The target is a winged helix-turn-helix domain-containing protein from Halobacteria, possibly a single domain of a longer chain. The binder is a nanobody.

Target sequence: MASKQENEAGTNEEINWNVISYVISSHYRLAVLERLSEGPATPTRIASDTEQHVAHISRALQRLRERDQVDLLVPEDRTKGRVYGLTDEGERSWKIIDEEELL

Starting nanobody: QVQLQESGGGLVQAGGSLRLSCAASGYSISSYNMGWYRQAPGKEREFVAAIYVNDRILYADSVKGRFTISRDNAKNTVYLQMNSLKPEDTAVYYCAASDWYSDDDYYWGQGTQVTVSS

Backbone model:
């Protein structure tokens, strides 16, 4: 009953609590989502901006990508300039997480 | 390293209550985000409730108002009080832990069966 299913045509989508709980359980995953909410970035740039080691950032990006929260915005075979951004689902997740700060 | 053991599952009639326990060993739960997930036959494992290291609590909408998560750091145990149980709550309930400072996936318990009969 408490699901945020569409109660009216074209409104709120159901909240994916599996994803939200997963993101906020790790400071690496949270840091990535937060940083990408400010715009696309490479793993190296995210690591620098969040003061985290790039290996942790890269793994967090992989796990978030597996869950449709981020996506690679350049061709997969690119070796440099692998820019990531939030998907529509990632933007939605961040919005909910930002609101949870108030709870 | 973290070992989690759930207990307290069983068969209960609709409208009844159960209290699940998740005893942790190997590490103190005070430094972990702790949570409960459940999986019904043929469905994906779904989030139920979590209590985070800063004591913030999160519930799935489907259980809010009926379930209460709590923890006892001295006993290294997390609880899920489940009230007003419904047949759709029938599932295997898993305790989960995540280290805030790790990029590893969840550590999972073995699960405890909850069956709510109508």
């Amino acid at each position: 009953m408490a699901s945020k299913q569409e109660n009216e045509a074209g409104t709120n989508e159901e909240i994916n609590w599996n994803v939200i709980s997963y993101v906020i359980s790790s400071h690496y995953r949270l840091a990535v989502l937060e940083r990408l909410s400010e715009g696309p970035a490479t793993p190296t740039r995210i690591a620098s901006d969040t003061e985290q080691h790039v290996a942790h950032i890269s793994r967090a990006l992989q796990r978030l990508r597996e869950r449709d929260q981020v996506d690679l915005l350049v061709p997969e075979d690119r070796t440099k300039g692998r820019v990531y951004g939030l998907t529509d689902e990632g933007e939605r997740s961040w919005k909910i997480i930002d609101e949870e700060e108030l709870l | 390293q973290v070992q989690l053991q759930e207990s307290g599952g069983g068969l209960v009639q609709a409208g009844g209550s159960l209290r699940l326990s998740c005893a942790a060993s190997g590490y103190s739960i005070s430094s972990y985000n702790m949570g409960w997930y459940r999986q019904a036959p043929g469905k994906e494992r779904e989030f139920v409730a979590a209590i985070y290291v800063n004591d913030r609590i999160l519930y799935a909408d489907s259980v809010k108002g009926r379930f209460t998560i709590s923890r006892d750091n001295a006993k290294n145990t997390v609880y899920l009080q489940m009230n007003s149980l419904k047949p759709e709550d029938t599932a295997v309930y898993y305790c989960a832990a995540s280290d805030w400072y790790s990029d590893d996936d969840y550590y999972w318990g073995q699960g405890t069966q909850v069956t709510v009969s109508s």

The site is mostly helical, spanning Trp17 to Leu30 and His56 to Arg67, with Ser26, Leu102 and Leu103 in loops. Every structure and binding effect here is calculated, not measured.

Numbering runs sequentially along each chain, with no antibody scheme. Edits are always in the binder, and other residues are the target's unless marked. Each step edits the parent sequence, meaning the best design so far.

What follows from phenylalanine replacing asparagine 33 in CDR1, together with aspartate 103 to asparagine in CDR3? The starting nanobody has no reliable placement, so neither old residue has known contacts.

Result: Predicted affinity is far higher, and both edits are kept. Binder Phe33 lies against Ser21, Ile24 and Ser25. Binder Asn103 rests on Tyr28 and Arg59 and hydrogen-bonds with Arg59 and the His56 backbone. Two new anchors probably settle the nanobody, though their shares cannot be separated.

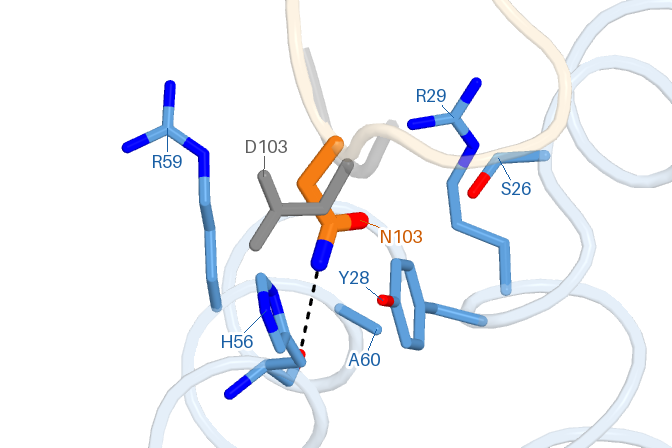
Aspartate 103 to asparagine near Tyr28, His56 and Arg59, with the old side chain gray, the new one orange and target residues blue. The close-ups each come from a single predicted structure, whose polar contacts are dashed; the text counts only contacts that most of the models share.

How do tyrosine 52 to lysine and leucine 58 to serine fare in CDR2? Both old residues touch Ile24 and Leu102. The tyrosine also hydrogen-bonds to the Leu102 backbone, and the leucine reaches Trp17.

Result: The pair is computed to be unfavorable and is dropped. Lysine bonds to the Leu102 and Leu103 backbones, but serine only grazes its neighbors. New polar contacts apparently cannot replace the lost hydrophobic packing.

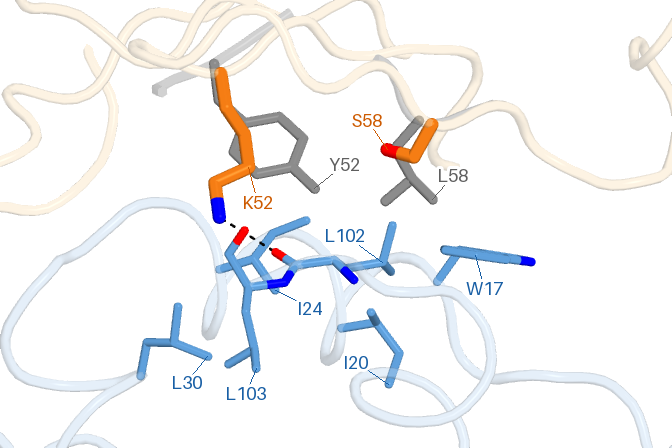
Tyrosine 52 to lysine and leucine 58 to serine near Trp17, Ile24 and Leu102.

What about tyrosine 52 to serine, tyrosine 59 to glycine and aspartate 99 to glycine? The first holds Ile24 and Leu102, while the others brush Trp17 and Ser25, respectively.

Result: Predicted affinity is lower, so the parent sequence stands. Serine makes no lasting contact and is probably too short. The glycines remain marginal and may also loosen their loops.

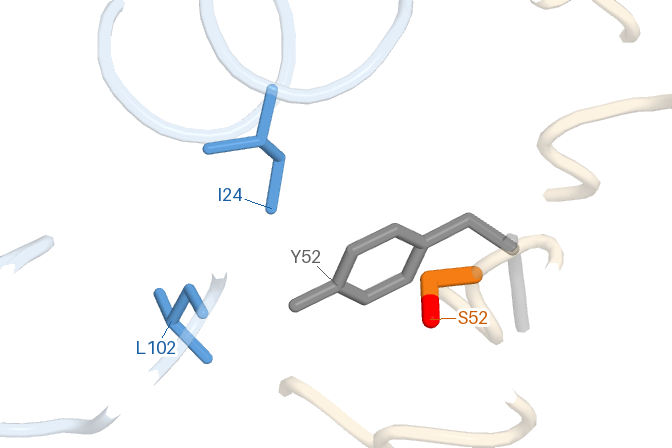
Tyrosine 52 to serine beside Ile24 and Leu102.

What happens with valine 53 to proline, asparagine 54 to serine and tryptophan 100 to tyrosine? Only the tryptophan, in CDR3, engages the target, covering Ile24 through His27 and Leu30.

Result: These edits are computed to be strongly unfavorable and are discarded. Tyrosine keeps a backbone hydrogen bond with His27 but loses Ile24 and Leu30, and contacts with Trp17 and Leu103 vanish elsewhere. The two CDR2 edits may have shifted their loop, so tyrosine cannot be singled out.

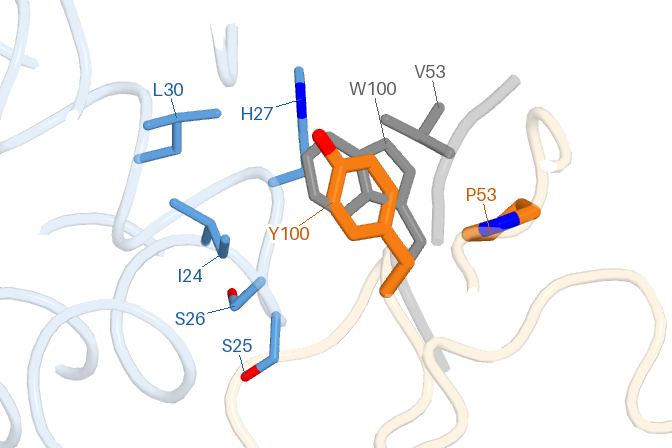
Tryptophan 100 to tyrosine and valine 53 to proline, with Ile24 through His27 and Leu30.

Next, what of phenylalanine 33 to arginine, serine 98 to arginine and asparagine 103 to threonine? Positions 33 and 103 hold the contacts from the first step, and the serine skims Ser25 and Arg29.

Result: Predicted affinity is much lower, and the parent sequence stays. The nanobody no longer docks convincingly. Removing both anchors while adding positive charge near an arginine-rich surface is a plausible cause.

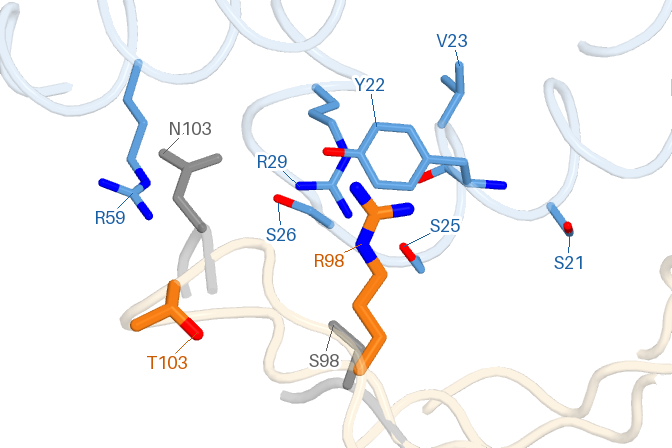
Asparagine 103 to threonine and serine 98 to arginine, overlaid on the parent's pose near Ser25, Arg29 and Arg59.

How does the binder respond to leucine 58 to asparagine, tyrosine 59 to phenylalanine and tyrosine 106 to tryptophan? The leucine meets Trp17, Ile24 and Leu102, and position 59 grazes Trp17. In CDR3, position 106 lies on Tyr22 and Ser25 and bonds to the Ser21 backbone.

Result: The set is computed to be very unfavorable and is not kept. No dependable placement remains to inspect. Asparagine may suit the hydrophobic patch poorly, or tryptophan may crowd the helix.

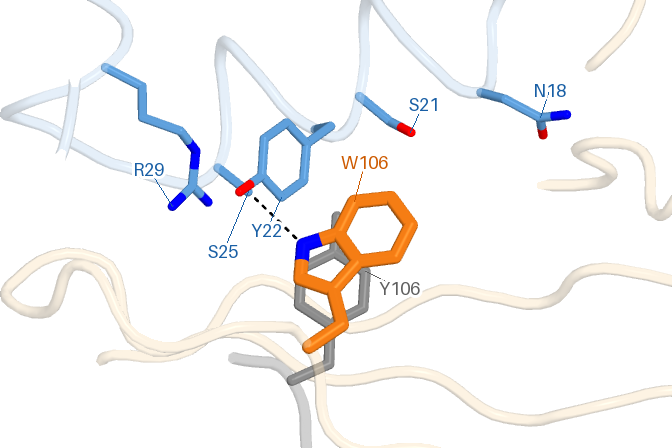
Tyrosine 106 to tryptophan near Ser21, Tyr22 and Ser25.

What comes of tyrosine 101 to asparagine with tyrosine 106 to phenylalanine? The first ring leans on His27, and the second contacts Ser21, Tyr22 and Ser25.

Result: Predicted affinity is higher, and both edits carry forward. Phenylalanine keeps Tyr22 and Ser25 without the Ser21 hydrogen bond, suggesting the ring matters more than the hydroxyl. Asparagine only brushes His27 and Tyr28. Binder Asp105 gains a salt bridge with Arg67, which may help.

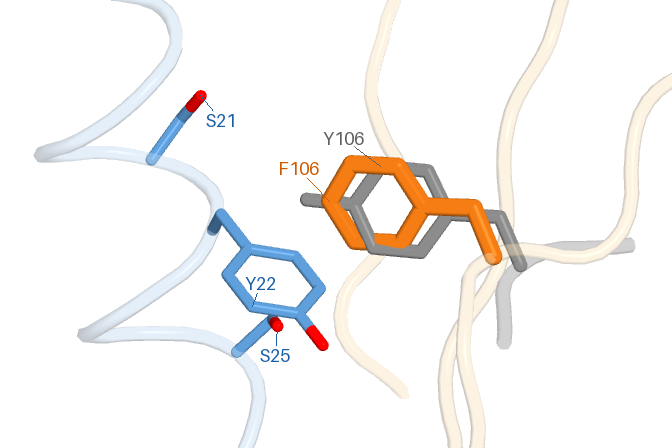
Tyrosine 106 to phenylalanine beside Ser21, Tyr22 and Ser25.

Where do tyrosine 52 to isoleucine and tryptophan 100 to tyrosine lead? The old tyrosine packs against Ile24 and Leu102 and bonds to the latter's backbone. The tryptophan now covers Ser25 through His27.

Result: The combination is computed to be unfavorable and is set aside. The new tyrosine adds Leu30. Isoleucine preserves the packing but its side chain cannot hydrogen-bond, the likelier cost.

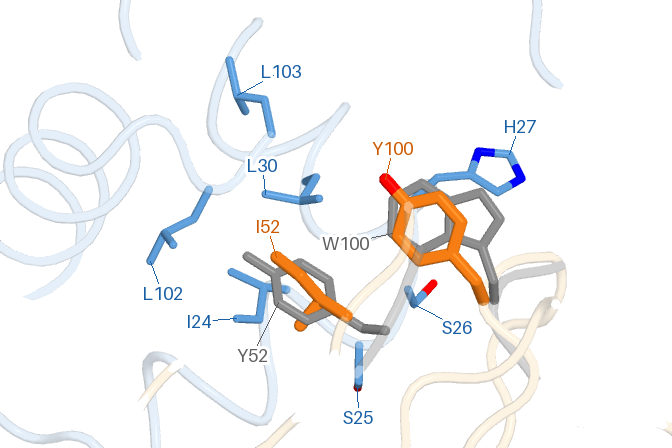
Tryptophan 100 to tyrosine and tyrosine 52 to isoleucine near Ile24, His27, Leu30 and Leu102.

And isoleucine 29 to phenylalanine, arginine 56 to alanine and tryptophan 100 to tyrosine? The CDR1 isoleucine has no steady partner. The CDR2 arginine touches Leu102 and Leu103 and bonds to the Glu101 backbone, while the tryptophan covers Ser25 through His27.

Result: This trio is computed to be favorable and enters the parent sequence. Tyrosine again reaches Leu30, and binder Asn101 settles against His27. Neither the phenylalanine nor the alanine holds the target, so the arginine's contacts seem dispensable. Since this tyrosine also appears in two rejected designs, it cannot take sole credit.

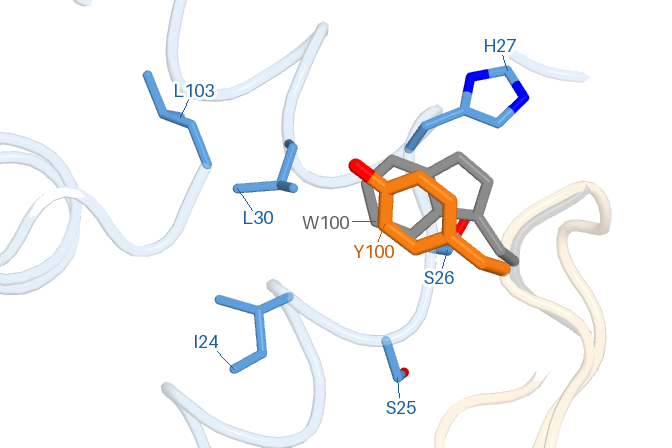
Tryptophan 100 to tyrosine beside Ser25, Ser26, His27 and Leu30.

What do tyrosine 52 to phenylalanine and tyrosine 59 to methionine do? Position 52 touches Ile24 and bonds to the Leu102 backbone, while position 59 lightly contacts Trp17.

Result: Predicted affinity is lower, and neither edit stays. Methionine loses the faint Trp17 contact. Phenylalanine retains Ile24 but lacks the hydroxyl, again suggesting that position 52 needs a hydrogen-bond donor.

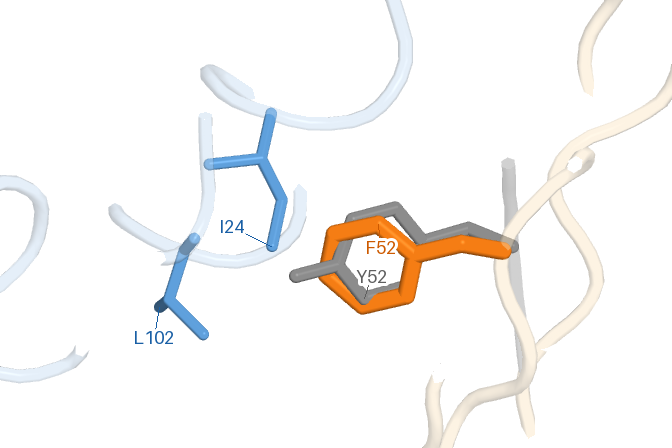
Tyrosine 52 to phenylalanine near Ile24 and Leu102.

How about tyrosine 52 to arginine, valine 53 to proline and leucine 58 to isoleucine? The tyrosine contacts Ile24 and the Leu102 backbone, the valine has no stable partner, and the leucine meets Trp17 and Leu102.

Result: Predicted affinity is higher, and all three are adopted. Arginine lies along Ile24 and Leu102 and keeps the backbone bond, a combination that lysine, serine, isoleucine and phenylalanine did not achieve. Isoleucine 58 of the binder covers Trp17 and Ile24. Proline stays off the target but might stiffen the loop.

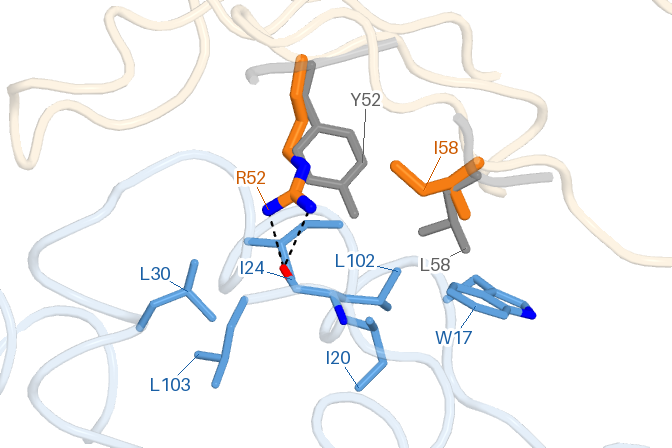
Leucine 58 to isoleucine and tyrosine 52 to arginine near Trp17, Ile24 and Leu102.

What is the effect of aspartate 55 to glycine and isoleucine 58 to leucine? The CDR2 aspartate makes no steady contact, and the isoleucine sits on Trp17 and Ile24.

Result: Predicted affinity is about the same, so the parent sequence is retained. Glycine stays clear of the target and leucine adds Leu102. Either branched hydrophobic residue seems to serve.

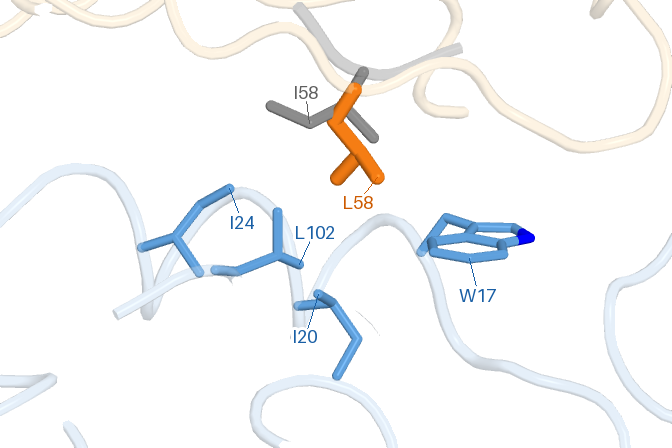
Isoleucine 58 to leucine beside Trp17, Ile24 and Leu102.

What if isoleucine 58 to leucine comes with tyrosine 32 to leucine and serine 98 to alanine? The isoleucine touches Trp17 and Ile24, the CDR1 tyrosine has no regular partner, and the serine grazes Ser25.

Result: The edits are computed to be roughly neutral and are not adopted. Position 58 again gains Leu102, while the other two remain peripheral. Added packing on Trp17 and Ile24 may be offset by binder Tyr100 losing Leu30.

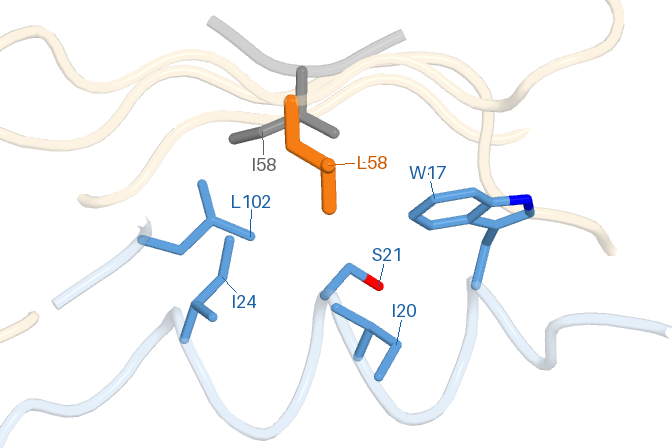
Isoleucine 58 to leucine among Trp17, Ser21, Ile24 and Leu102.

How do tyrosine 100 to aspartate, aspartate 105 to asparagine and phenylalanine 106 to leucine play out? The tyrosine covers Ser25 through His27 and Leu30. The aspartate bonds to Tyr22 and forms salt bridges with Arg63 and Arg67, and the phenylalanine rests on Tyr22 and Ser25.

Result: Predicted affinity is lower, and the edits are dropped. The new aspartate adds a bond to the His27 backbone but loses Ser25 and Leu30. Neutral asparagine keeps Tyr22 without either salt bridge, and leucine only skims Ser25. Each loss may contribute.

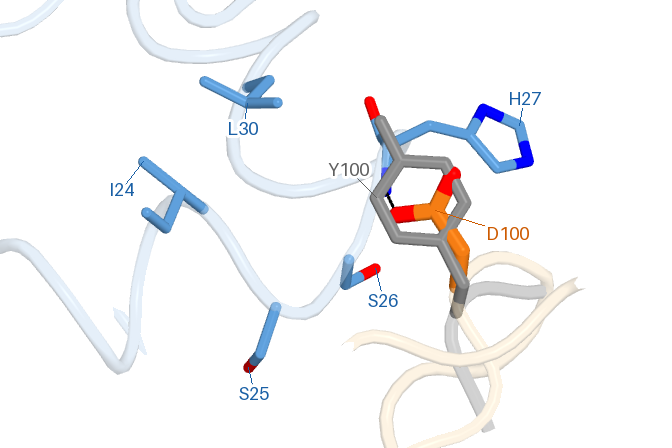
Tyrosine 100 to aspartate near Ser25, His27 and Leu30.

What about tyrosine 100 to arginine, serine 102 to isoleucine and aspartate 104 to alanine, all in CDR3? The tyrosine spans Ser25 through His27 and Leu30, the serine has a backbone hydrogen bond with Ser26, and the aspartate brushes Tyr22 and Arg29.

Result: They are computed to be strongly unfavorable, leaving the parent sequence in place. Arginine and isoleucine make only glancing contacts, and the backbone bonds with His27 and Ser26 disappear. Alanine gains one with Arg29 as binder Asn103 loses its own. The loop has probably slipped from its seat.

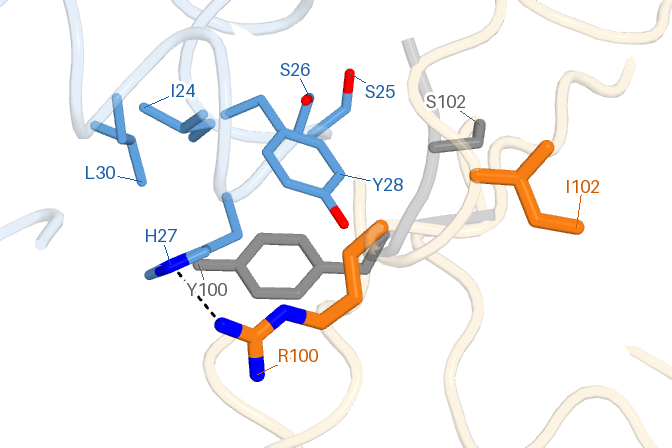
Tyrosine 100 to arginine and serine 102 to isoleucine near Ser26, His27 and Tyr28.

What follows from phenylalanine 33 to isoleucine and tyrosine 100 to glutamine? The phenylalanine lies on Ser21 and Ser25, and the tyrosine on Ser25 through His27 and Leu30.

Result: Predicted affinity is far lower, and both are rejected. Isoleucine trades Ser21 for Ile24. Glutamine keeps the His27 backbone bond but loses Ser26 and Leu30. Broad, flat rings probably cover this shallow, serine-rich surface better.

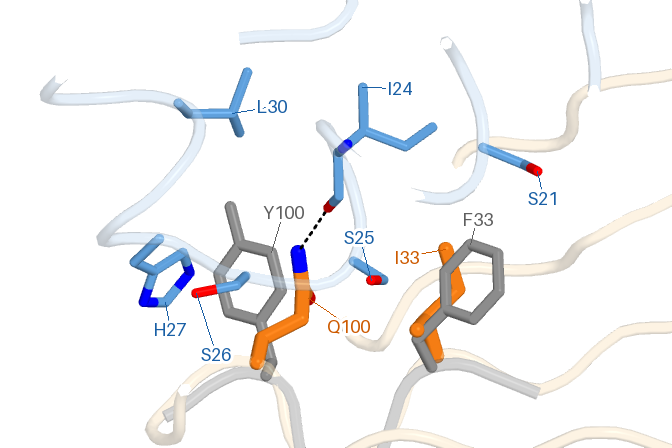
Tyrosine 100 to glutamine and phenylalanine 33 to isoleucine near Ser21, Ser25, His27 and Leu30.

The best design overall comes from step 11. Its modelled interface is confident, and its predicted affinity is far higher than the starting nanobody's.

Final sequence: QVQLQESGGGLVQAGGSLRLSCAASGYSFSSYFMGWYRQAPGKEREFVAAIRPNDAIIYADSVKGRFTISRDNAKNTVYLQMNSLKPEDTAVYYCAASDYNSNDDFYWGQGTQVTVSS

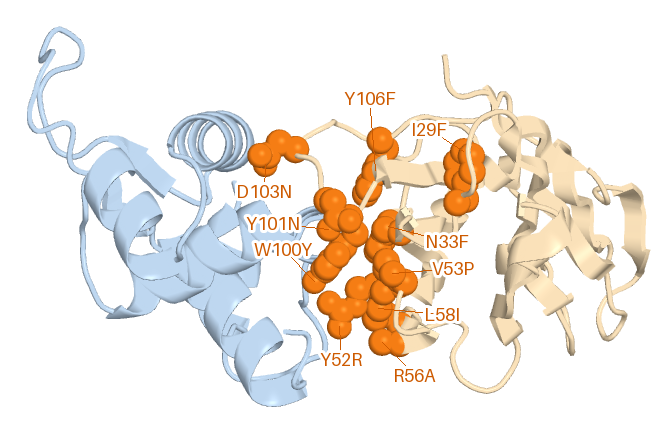
The final complex, with the target pale blue, the binder pale orange and side chains that differ from the start as orange spheres.

What does this target want from a binder? The predictions favor aromatic rings at binder positions 33, 100 and 106, covering the stretch from Ser21 to Leu30. Position 52 does best with a long side chain that both packs on Ile24 and donates a hydrogen bond to the Leu102 backbone, and position 58 with leucine or isoleucine against Trp17.

In CDR3, they favor binder Asn101 at His27, binder Ser102 at Ser26, binder Asn103 near Tyr28, His56 and Arg59, and binder Asp105 facing Arg63 and Arg67. The unedited framework contributes too, with binder Tyr37, Arg45 and Phe47 meeting Trp17, Asn18 and Ser21.

Although every edit was tested alongside others, the predictions argue against replacing the three rings with nonaromatic residues, putting small polar residues at 52 or 58, removing the donor at 52, or neutralizing 105.